Interviewer: The target is a DUF4398 domain-containing protein from Candidatus Schekmanbacteria: MERLKMKNTKLPDYKEKQRLVFMSQVSGETLAEYGDNCFAKGRYDDAVDFYEKASNKTGLKKIADLAVEEGDLFLYKKVFRFLGEEQISPETANRIGARAFDLGKYSFAKKAFEIAGNEDMINKISINTEGENFVKA

The starting design is an 84-residue minibinder: MRRRRRERIKLIILIIIVIIYVRKIIKAIRRGNLQSAYNPLYYARNLVEDFFYESGERGRRILNYLRHRLDRLSNRLLKLRRRQ

Computed backbone of the complex, before any changes:
């Protein structure tokens, strides 16, 4: 039982993550391993923190691709500057917006389309959310 | 003195608002209505980020914890969506 918990030592709680990322001098290799473990468990935001500290651009690119696939503007916003982008490109913002729209994440989609300057989709979302959500309990 | 008091009051109000949104997200998850979780999640995360860069060191520590809580809820929603 104790040895079966060895993998859990690389899946930190919040306090341990903060210490490892901001206060410790853990090697980049160890930080990347924490990032990989968090990624495998679906803790993508935690993985970003470890990958950024480790300067692991491969891991950050995987996160960026996932964020676009899931229409997750906030997850994408965590990584794009570290990947060398000053701003989110209109093309990428449209991709995030379109995916968020297809998944029903209308607040995410609207903001992404605003970044892209896609007025047609902004107007379409505003009409849909005003007309379809009035009967919410 | 007045600036520090005003900043602390704003942070307390922000924490309360974020807790209200978190409760809405949890309620949506319990009812299986993931659609109703996305707006509260968006607004709570926006609020935390808007205050983050205007806050001092102590405020940023609290905001990082709130961000972590919202990150975990976001991941939970993603997992639930992918199981459909």
């Amino acid at each position: 039982m104790e040895r079966l918990k060895m993998k859990n030592t690389k899946l930190p709680d919040y306090k341990e993550k903060q210490r490892l990322v901001f206060m410790s001098q853990v090697s980049g290799e160890t930080l990347a391993e924490y990032g990989d473990n968090c990624f495998a468990k679906g803790r993508y935001d935690d993985a970003v923190d470890f990958y950024e500290k480790a300067s692991n651009k491969t891991g950050l690119k995987k996160i960026a691709d996932l964020a676009v696939e899931e229409g997750d503007l906030f997850l994408y916003k965590k990584v794009f500057r570290f990947l060398g982008e000053e701003q989110i490109s209109p093309e990428t913002a449209n991709r995030i917006g379109a995916r968020a729209f297809d998944l029903g994440k209308y607040s995410f989609a609207k903001k992404a389309f605003e970044i892209a300057g896609n007025e047609d989709m902004i107007n379409k979302i505003s009409i849909n959310t005003e007309g379809e959500n009035f009967v919410k309990a | 003195m007045r600036r520090r008091r005003r900043e602390r009051i704003k942070l307390i109000i922000l924490i309360i608002i974020v807790i209200i949104y978190v409760r809405k997200i949890i309620k949506a998850i319990r009812r299986g209505n993931l659609q109703s979780a996305y707006n509260p999640l968006y607004y709570a995360r926006n609020l935390v980020e808007d205050f983050f860069y205007e806050s001092g060191e102590r405020g940023r520590r609290i905001l990082n914890y709130l961000r972590h809580r919202l990150d975990r809820l976001s991941n939970r929603l993603l997992k639930l969506r992918r199981r459909q």

How does it sit?

Designer: Binder helix 2 lies against target F74 and the stretch from G104 to K111. Helix 3 runs past target Y14, K41 to D46, and E70. Every structure and outcome here is computed, not measured in an assay.

Interviewer: Binder K24 has no steady target contact, and H68 rests on target Y14. Does K24L+H68F weaken binding?

Designer: No, predicted binding looks unaffected. F68 keeps the Y14 contact and L24 grazes target V135. One ring seems to stand in for another, and the starting design remains the incumbent.

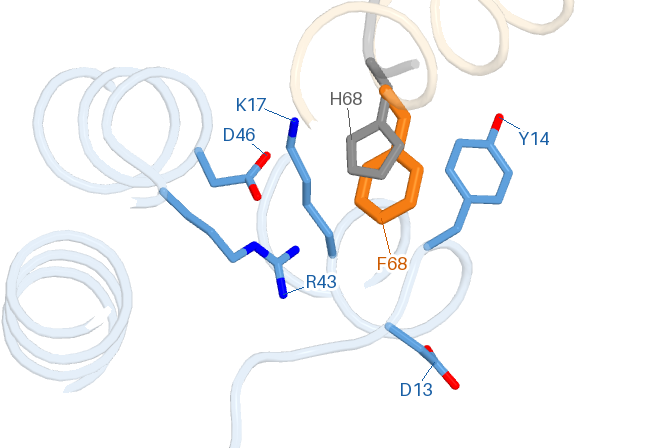
H68F near target Y14, K17 and D46, with the old side chain gray, the new one orange and target residues blue. Dashes in these pictures mark polar contacts in a single prediction; the text goes by what most predictions agree on, which may be fewer bonds.

Interviewer: Binder Y65 and H68 both lean on target Y14. Does Y65V+H68Y make it bind better?

Designer: No, predicted binding stays about the same. Y68 holds on to Y14 while V65 loses touch, suggesting that one ring there may suffice.

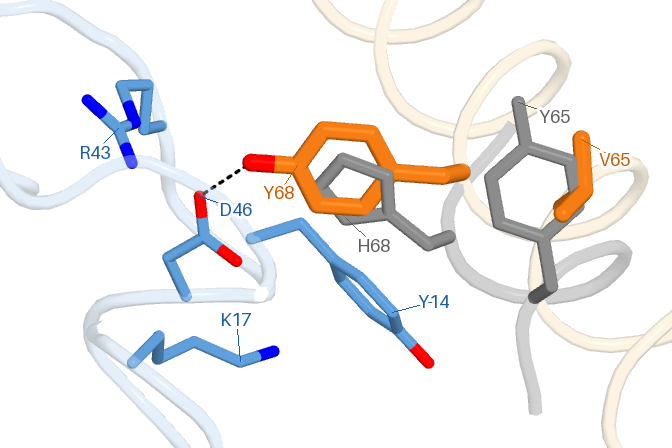
Y65V and H68Y near target Y14 and K17.

Interviewer: What is the net effect of E57G+H68W, changing a binder loop residue without steady contacts and that same histidine on target Y14?

Designer: A predicted net gain, making this the incumbent. W68 reaches target K17 as well as Y14, plausibly because its larger ring covers more surface. G57 makes no steady contact, but could contribute by relaxing the loop.

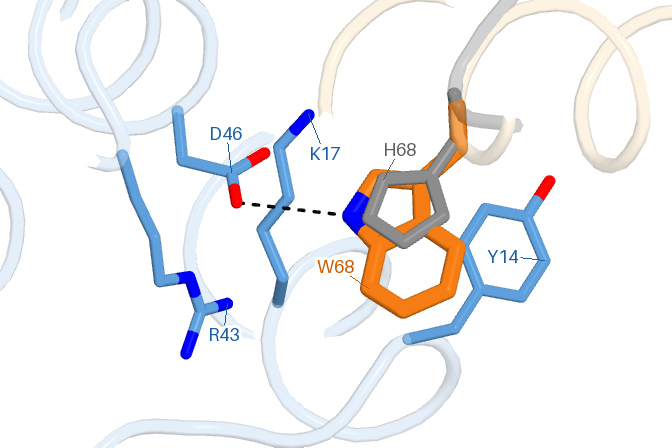
H68W beside target Y14 and K17.

Interviewer: Binder R45 forms a salt bridge with target D45 and touches F74, while binder L78 sits against target Y44 and E70. Is R45K+L78K an upgrade?

Designer: No, a large predicted downgrade, with no reliable placement of the binder. Replacing leucine's hydrophobic packing with a charge may be costly, though this pair cannot separate the substitutions.

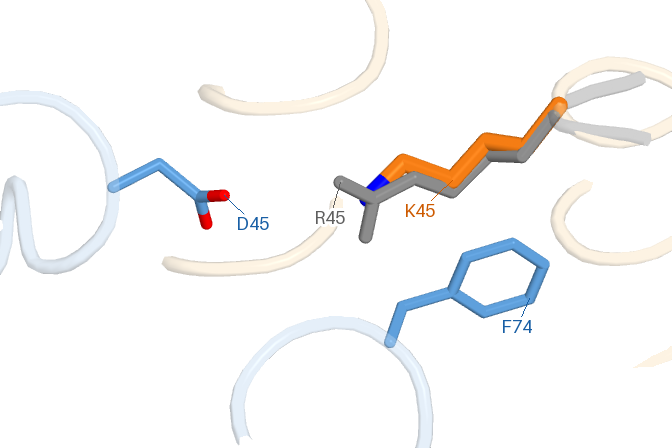
R45K near target D45 and F74, with the variant overlaid on the earlier pose.

Interviewer: Binder N75 touches target R43, and L78 meets target Y44 and E70. Does N75S+L78A leave affinity intact?

Designer: No, predicted affinity drops sharply. S75 gains hydrogen bonds to target Y44 and D45, and A78 keeps leucine's partners, but binder R45 loses its salt bridge. Alanine may fill the space too poorly; the contacts alone don't explain so large a fall.

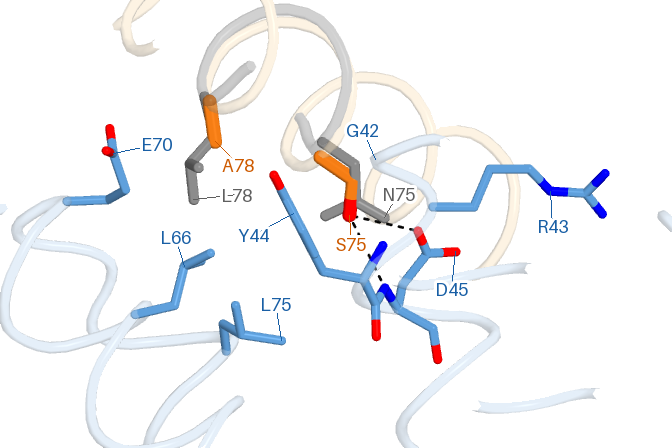
N75S and L78A near target Y44, D45 and E70.

Interviewer: Binder Y42 lies on target S107, F108 and K111, N64 grazes target Y14, and N75 touches target R43. Does Y42F+N64D+N75A weaken binding?

Designer: No, it looks unchanged in the prediction. F42 adds target F74, D64 hydrogen-bonds to target Y14 and Q18, and A75 only brushes the surface. Gains and losses may cancel.

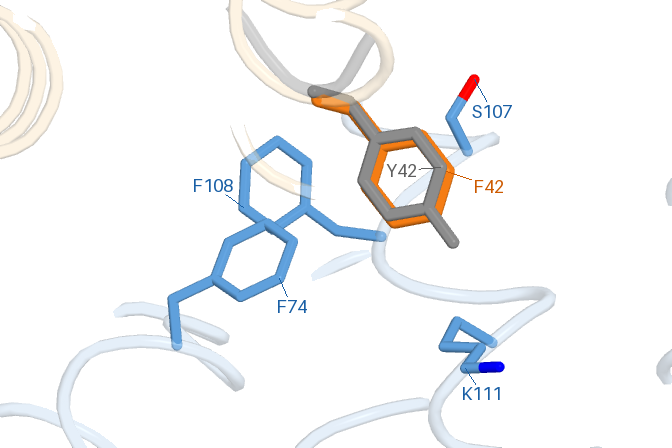
Y42F among target F74, S107, F108 and K111.

Interviewer: Binder S36 has no steady contact, and Y42 has those same partners. Does S36K+Y42F improve binding?

Designer: Yes, predicted binding goes up, and this becomes the incumbent. F42 again adds target F74, and binder L41 meets target F108. A ring without a hydroxyl plausibly suits those phenylalanines. Still, Y42F brought no net gain with other companions, so K36 may matter despite making no steady contact.

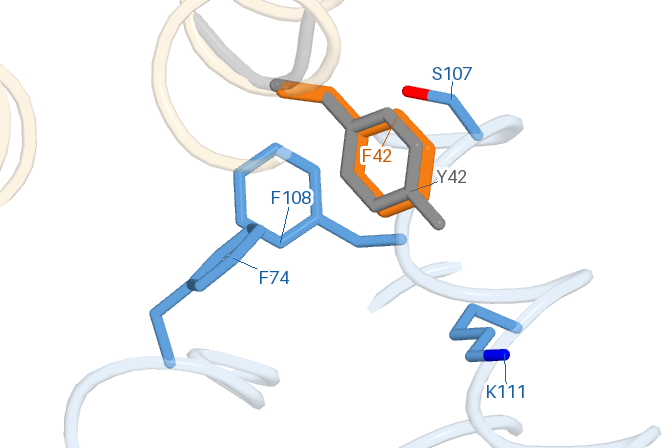
Y42F beside target F74 and F108.

Interviewer: In this incumbent, binder N75 touches target R43 and Y44, and hydrogen-bonds to the Y44 and D45 backbone and to D45 itself. Binder N64 grazes target Y14. What is the net effect of N64D+N75V?

Designer: A predicted net loss. D64 bonds to target Y14 and Q18, but V75 merely rests on target G42 and Y44, and binder R45 loses its salt bridge. Since alanine was tolerated at 75 earlier, valine's branched shape may matter alongside the missing hydrogen bonds.

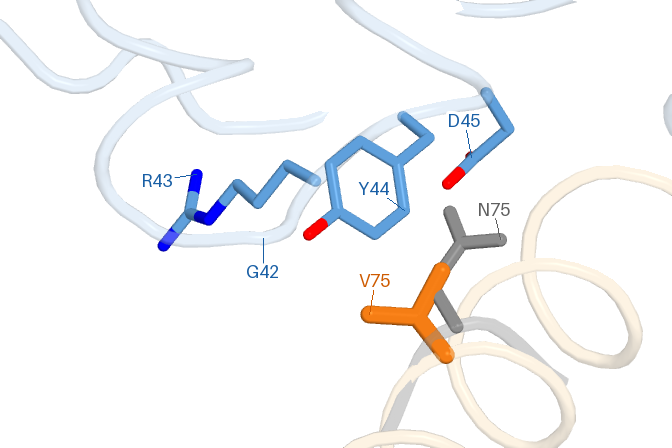
N75V near target G42, R43, Y44 and D45.

Interviewer: Binder F42 sits among target F74, S107, F108 and K111, S74 brushes target D72, and N75 has its hydrogen bonds. Is F42R+S74P+N75D an upgrade?

Designer: No, a steep predicted downgrade, with no dependable binding arrangement. Each substitution is suspect: arginine puts charge on an aromatic patch, proline can disrupt helix 3, and aspartate could repel target D45.

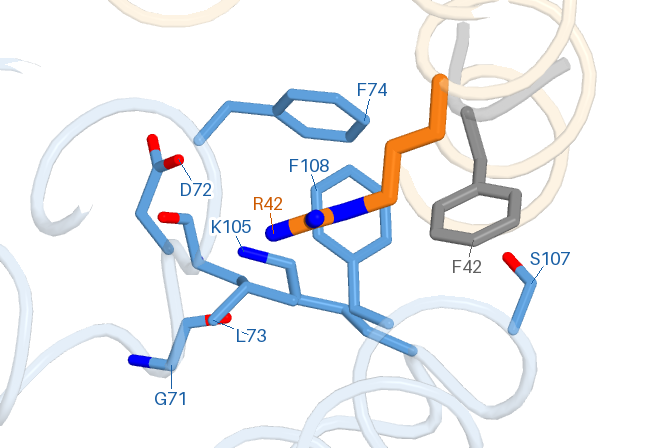
F42R near target F74, S107 and F108, with the variant overlaid on the earlier pose.

Interviewer: Binder K24 and R67 lack steady contacts, while R72 lies against target R43, positive beside positive. Does K24L+R67N+R72L leave affinity intact?

Designer: Predicted affinity actually increases, giving a new incumbent. L72 still touches R43, while L24 and N67 make no steady contact. Binder E49 gains a salt bridge to target K77, and binder K79 settles on target G42 and Y44. Relief of repulsion is a likely reason, though R72L is not isolated.

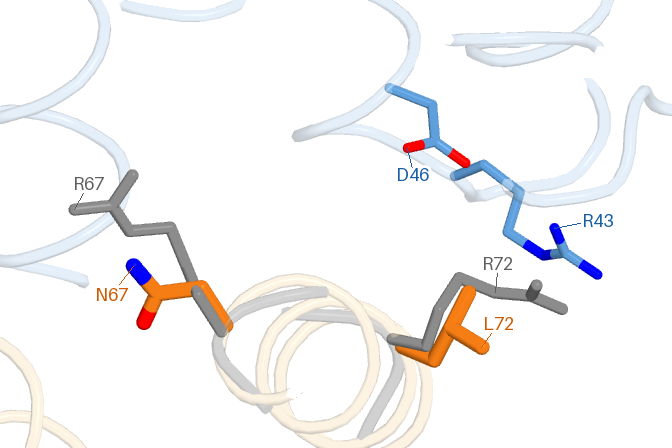
R72L and R67N, with target R43 and D46.

Interviewer: Binder Q35 bonds to the backbone of target L103 and touches G104, D50 has no steady contact, and N75 bonds to target Y44 and D45. Does Q35P+D50E+N75V weaken binding?

Designer: Yes, it is predicted to. Neither P35 nor E50 holds a contact, and V75 touches target G42 and R43 without hydrogen bonds. Binder L78 also leaves target Y44 and L66. Valine again looks ill-suited, but proline may share the blame.

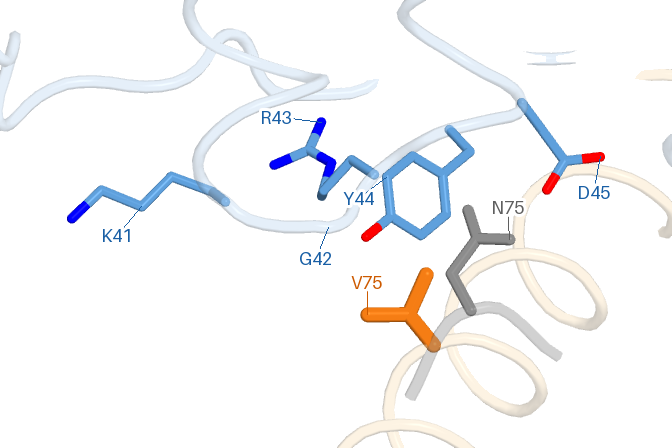
N75V beside the target stretch from K41 to D45.

Interviewer: Binder N46 rests on target F74, and N64 skims target Y14. Does N46E+N64D make it bind better?

Designer: No, predicted binding is much the same. E46 trades F74 for a salt bridge with target K111, perhaps an even exchange, and D64 still only skims Y14. Binder N75 swaps its backbone bond with target Y44 for one with G42.

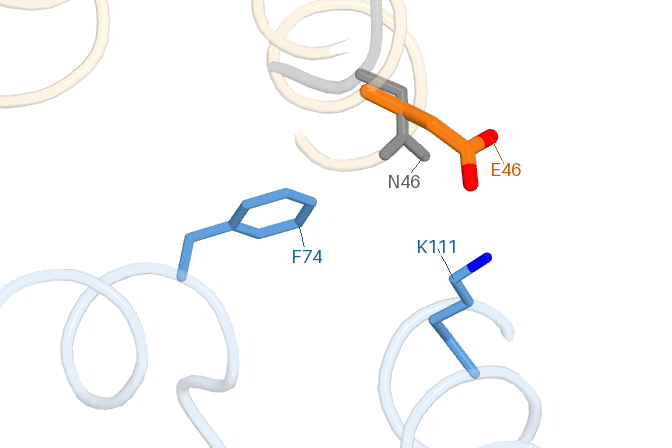
N46E near target F74 and K111.

Interviewer: Binder W68 now touches target Y14 and hydrogen-bonds to D46. Binder S74 brushes target D72, and K79 bonds to the backbone of target K41 while touching G42 and Y44. What is the net effect of W68F+S74D+K79R?

Designer: A large predicted loss. F68 keeps Y14 but cannot bond to D46, R79 barely reaches the target, and D74 sits near target D45 and D72. Phenylalanine matched histidine at 68 earlier, so repulsion among the acids is my main suspect, though all three may contribute.

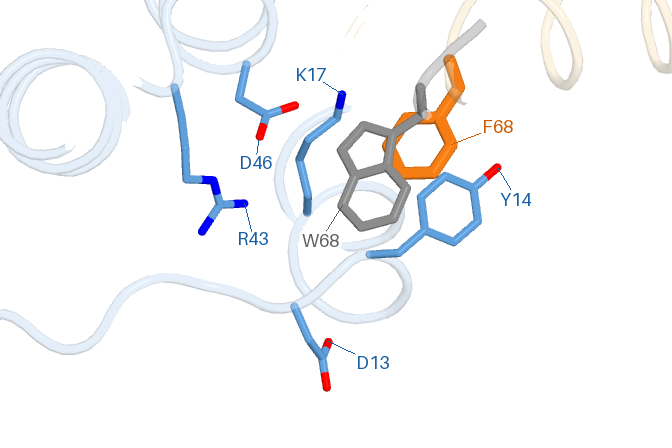
W68F near target Y14, K17 and D46.

Interviewer: Is R45K+K79R an upgrade? Binder R45 pairs with target D45 and touches F74, and K79 has the contacts just described.

Designer: No, more of a predicted sidegrade. K45 keeps F74 without the salt bridge, and R79 bonds to the backbone of target G42. The bridge seems dispensable here, which points toward L78K and S74D in the earlier losses involving these substitutions.

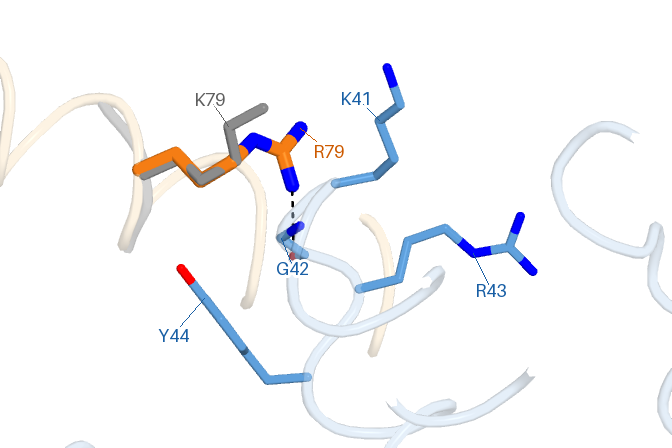
K79R near target K41, G42 and Y44.

Interviewer: Binder N75 bonds to target Y44 and D45, and L78 nestles against target Y44, L66 and E70. Does N75V+L78D preserve affinity?

Designer: No, predicted affinity falls heavily. The binder shifts, and neither new residue keeps a steady contact. Aspartate probably suits neither the hydrophobic surface nor nearby E70, compounding any cost of valine.

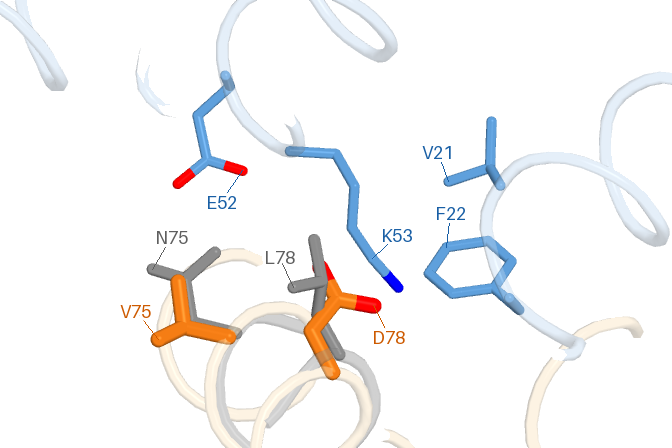
L78D and N75V with target V21, F22, E52 and K53, with the old binder overlaid on the new pose.

Interviewer: Binder N64 grazes target Y14, and D71 lies against target D45, acid beside acid. Does N64D+D71S weaken binding?

Designer: No, predicted binding looks unaffected. D64 still grazes Y14, and S71 touches D45 without the repulsion. Binder N75 exchanges its backbone bonds with target Y44 and D45 for one with G42, which might offset any benefit.

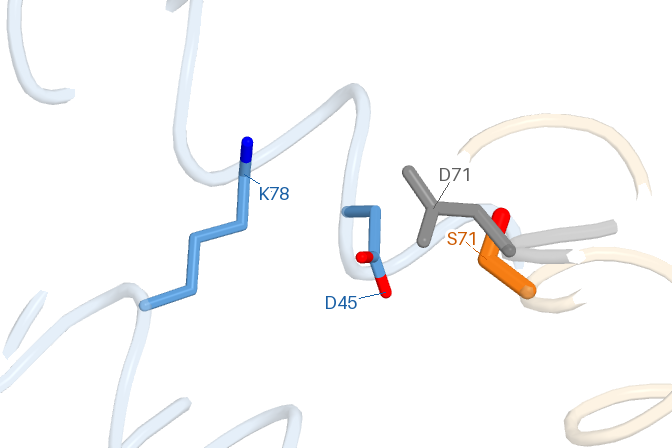
D71S near target D45 and K78.

Interviewer: Binder G59 is in a loop with no steady contact, and N64 lightly touches target Y14. Does G59Y+N64D improve binding?

Designer: No, it is predicted to bind far worse, and no trustworthy placement emerges. N64D appears in several neutral variants, so G59Y is the likelier cause. The loop may need a backbone shape that glycine adopts easily and tyrosine does not.

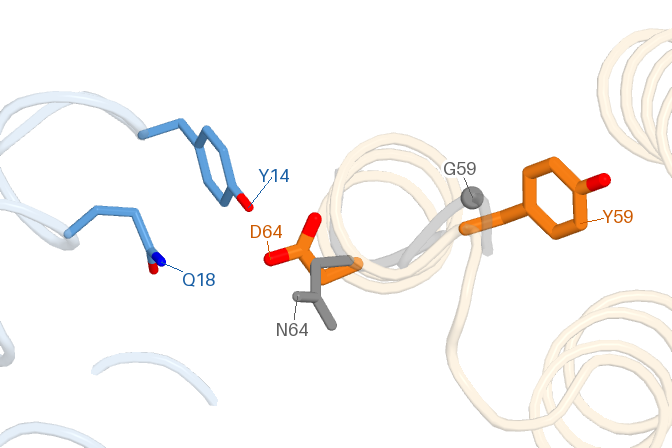
N64D and G59Y with target Y14 and Q18, with the variant overlaid on the earlier pose.

Interviewer: Which design comes out best?

Designer: The one carrying K24L+S36K+Y42F+E57G+R67N+H68W+R72L, predicted to bind far better than the start, with a confidently modelled interface: MRRRRRERIKLIILIIIVIIYVRLIIKAIRRGNLQKAYNPLFYARNLVEDFFYESGGRGRRILNYLNWRLDLLSNRLLKLRRRQ

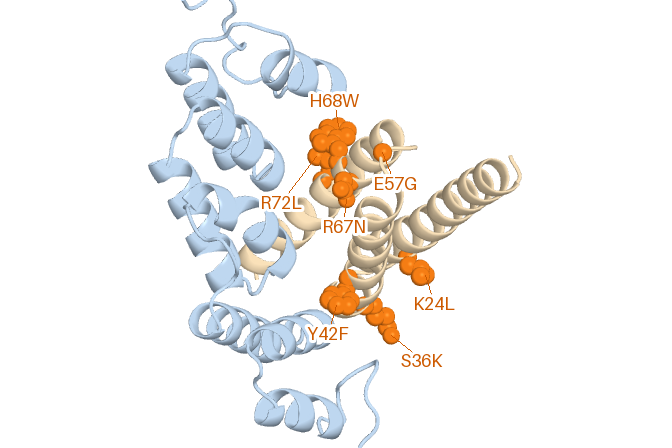
The final complex, with the target pale blue, the binder pale orange and side chains that differ from the start as orange spheres.

Interviewer: What does this target want from a binder?

Designer: On helix 2, the predictions favor an aromatic ring at binder 42, phenylalanine in the best design, against target F74 and F108. On helix 3, they favor tryptophan at 68 by target Y14 and D46, an uncharged leucine at 72 against target R43, asparagine at 75 for hydrogen bonds around target Y44 and D45, and leucine at 78 against target Y44, L66 and E70. Binder R81 and R82 supply salt bridges to target E70, though neither is varied. Binder 45 and 79 appear to accept lysine or arginine.

The predictions disfavor shrinking or charging binder 78, valine at 75, acids near target D45 and D72 at binder 74, prolines in the contacting helices, and a bulky replacement for G59. Because the substitutions come in groups, each preference is an inference.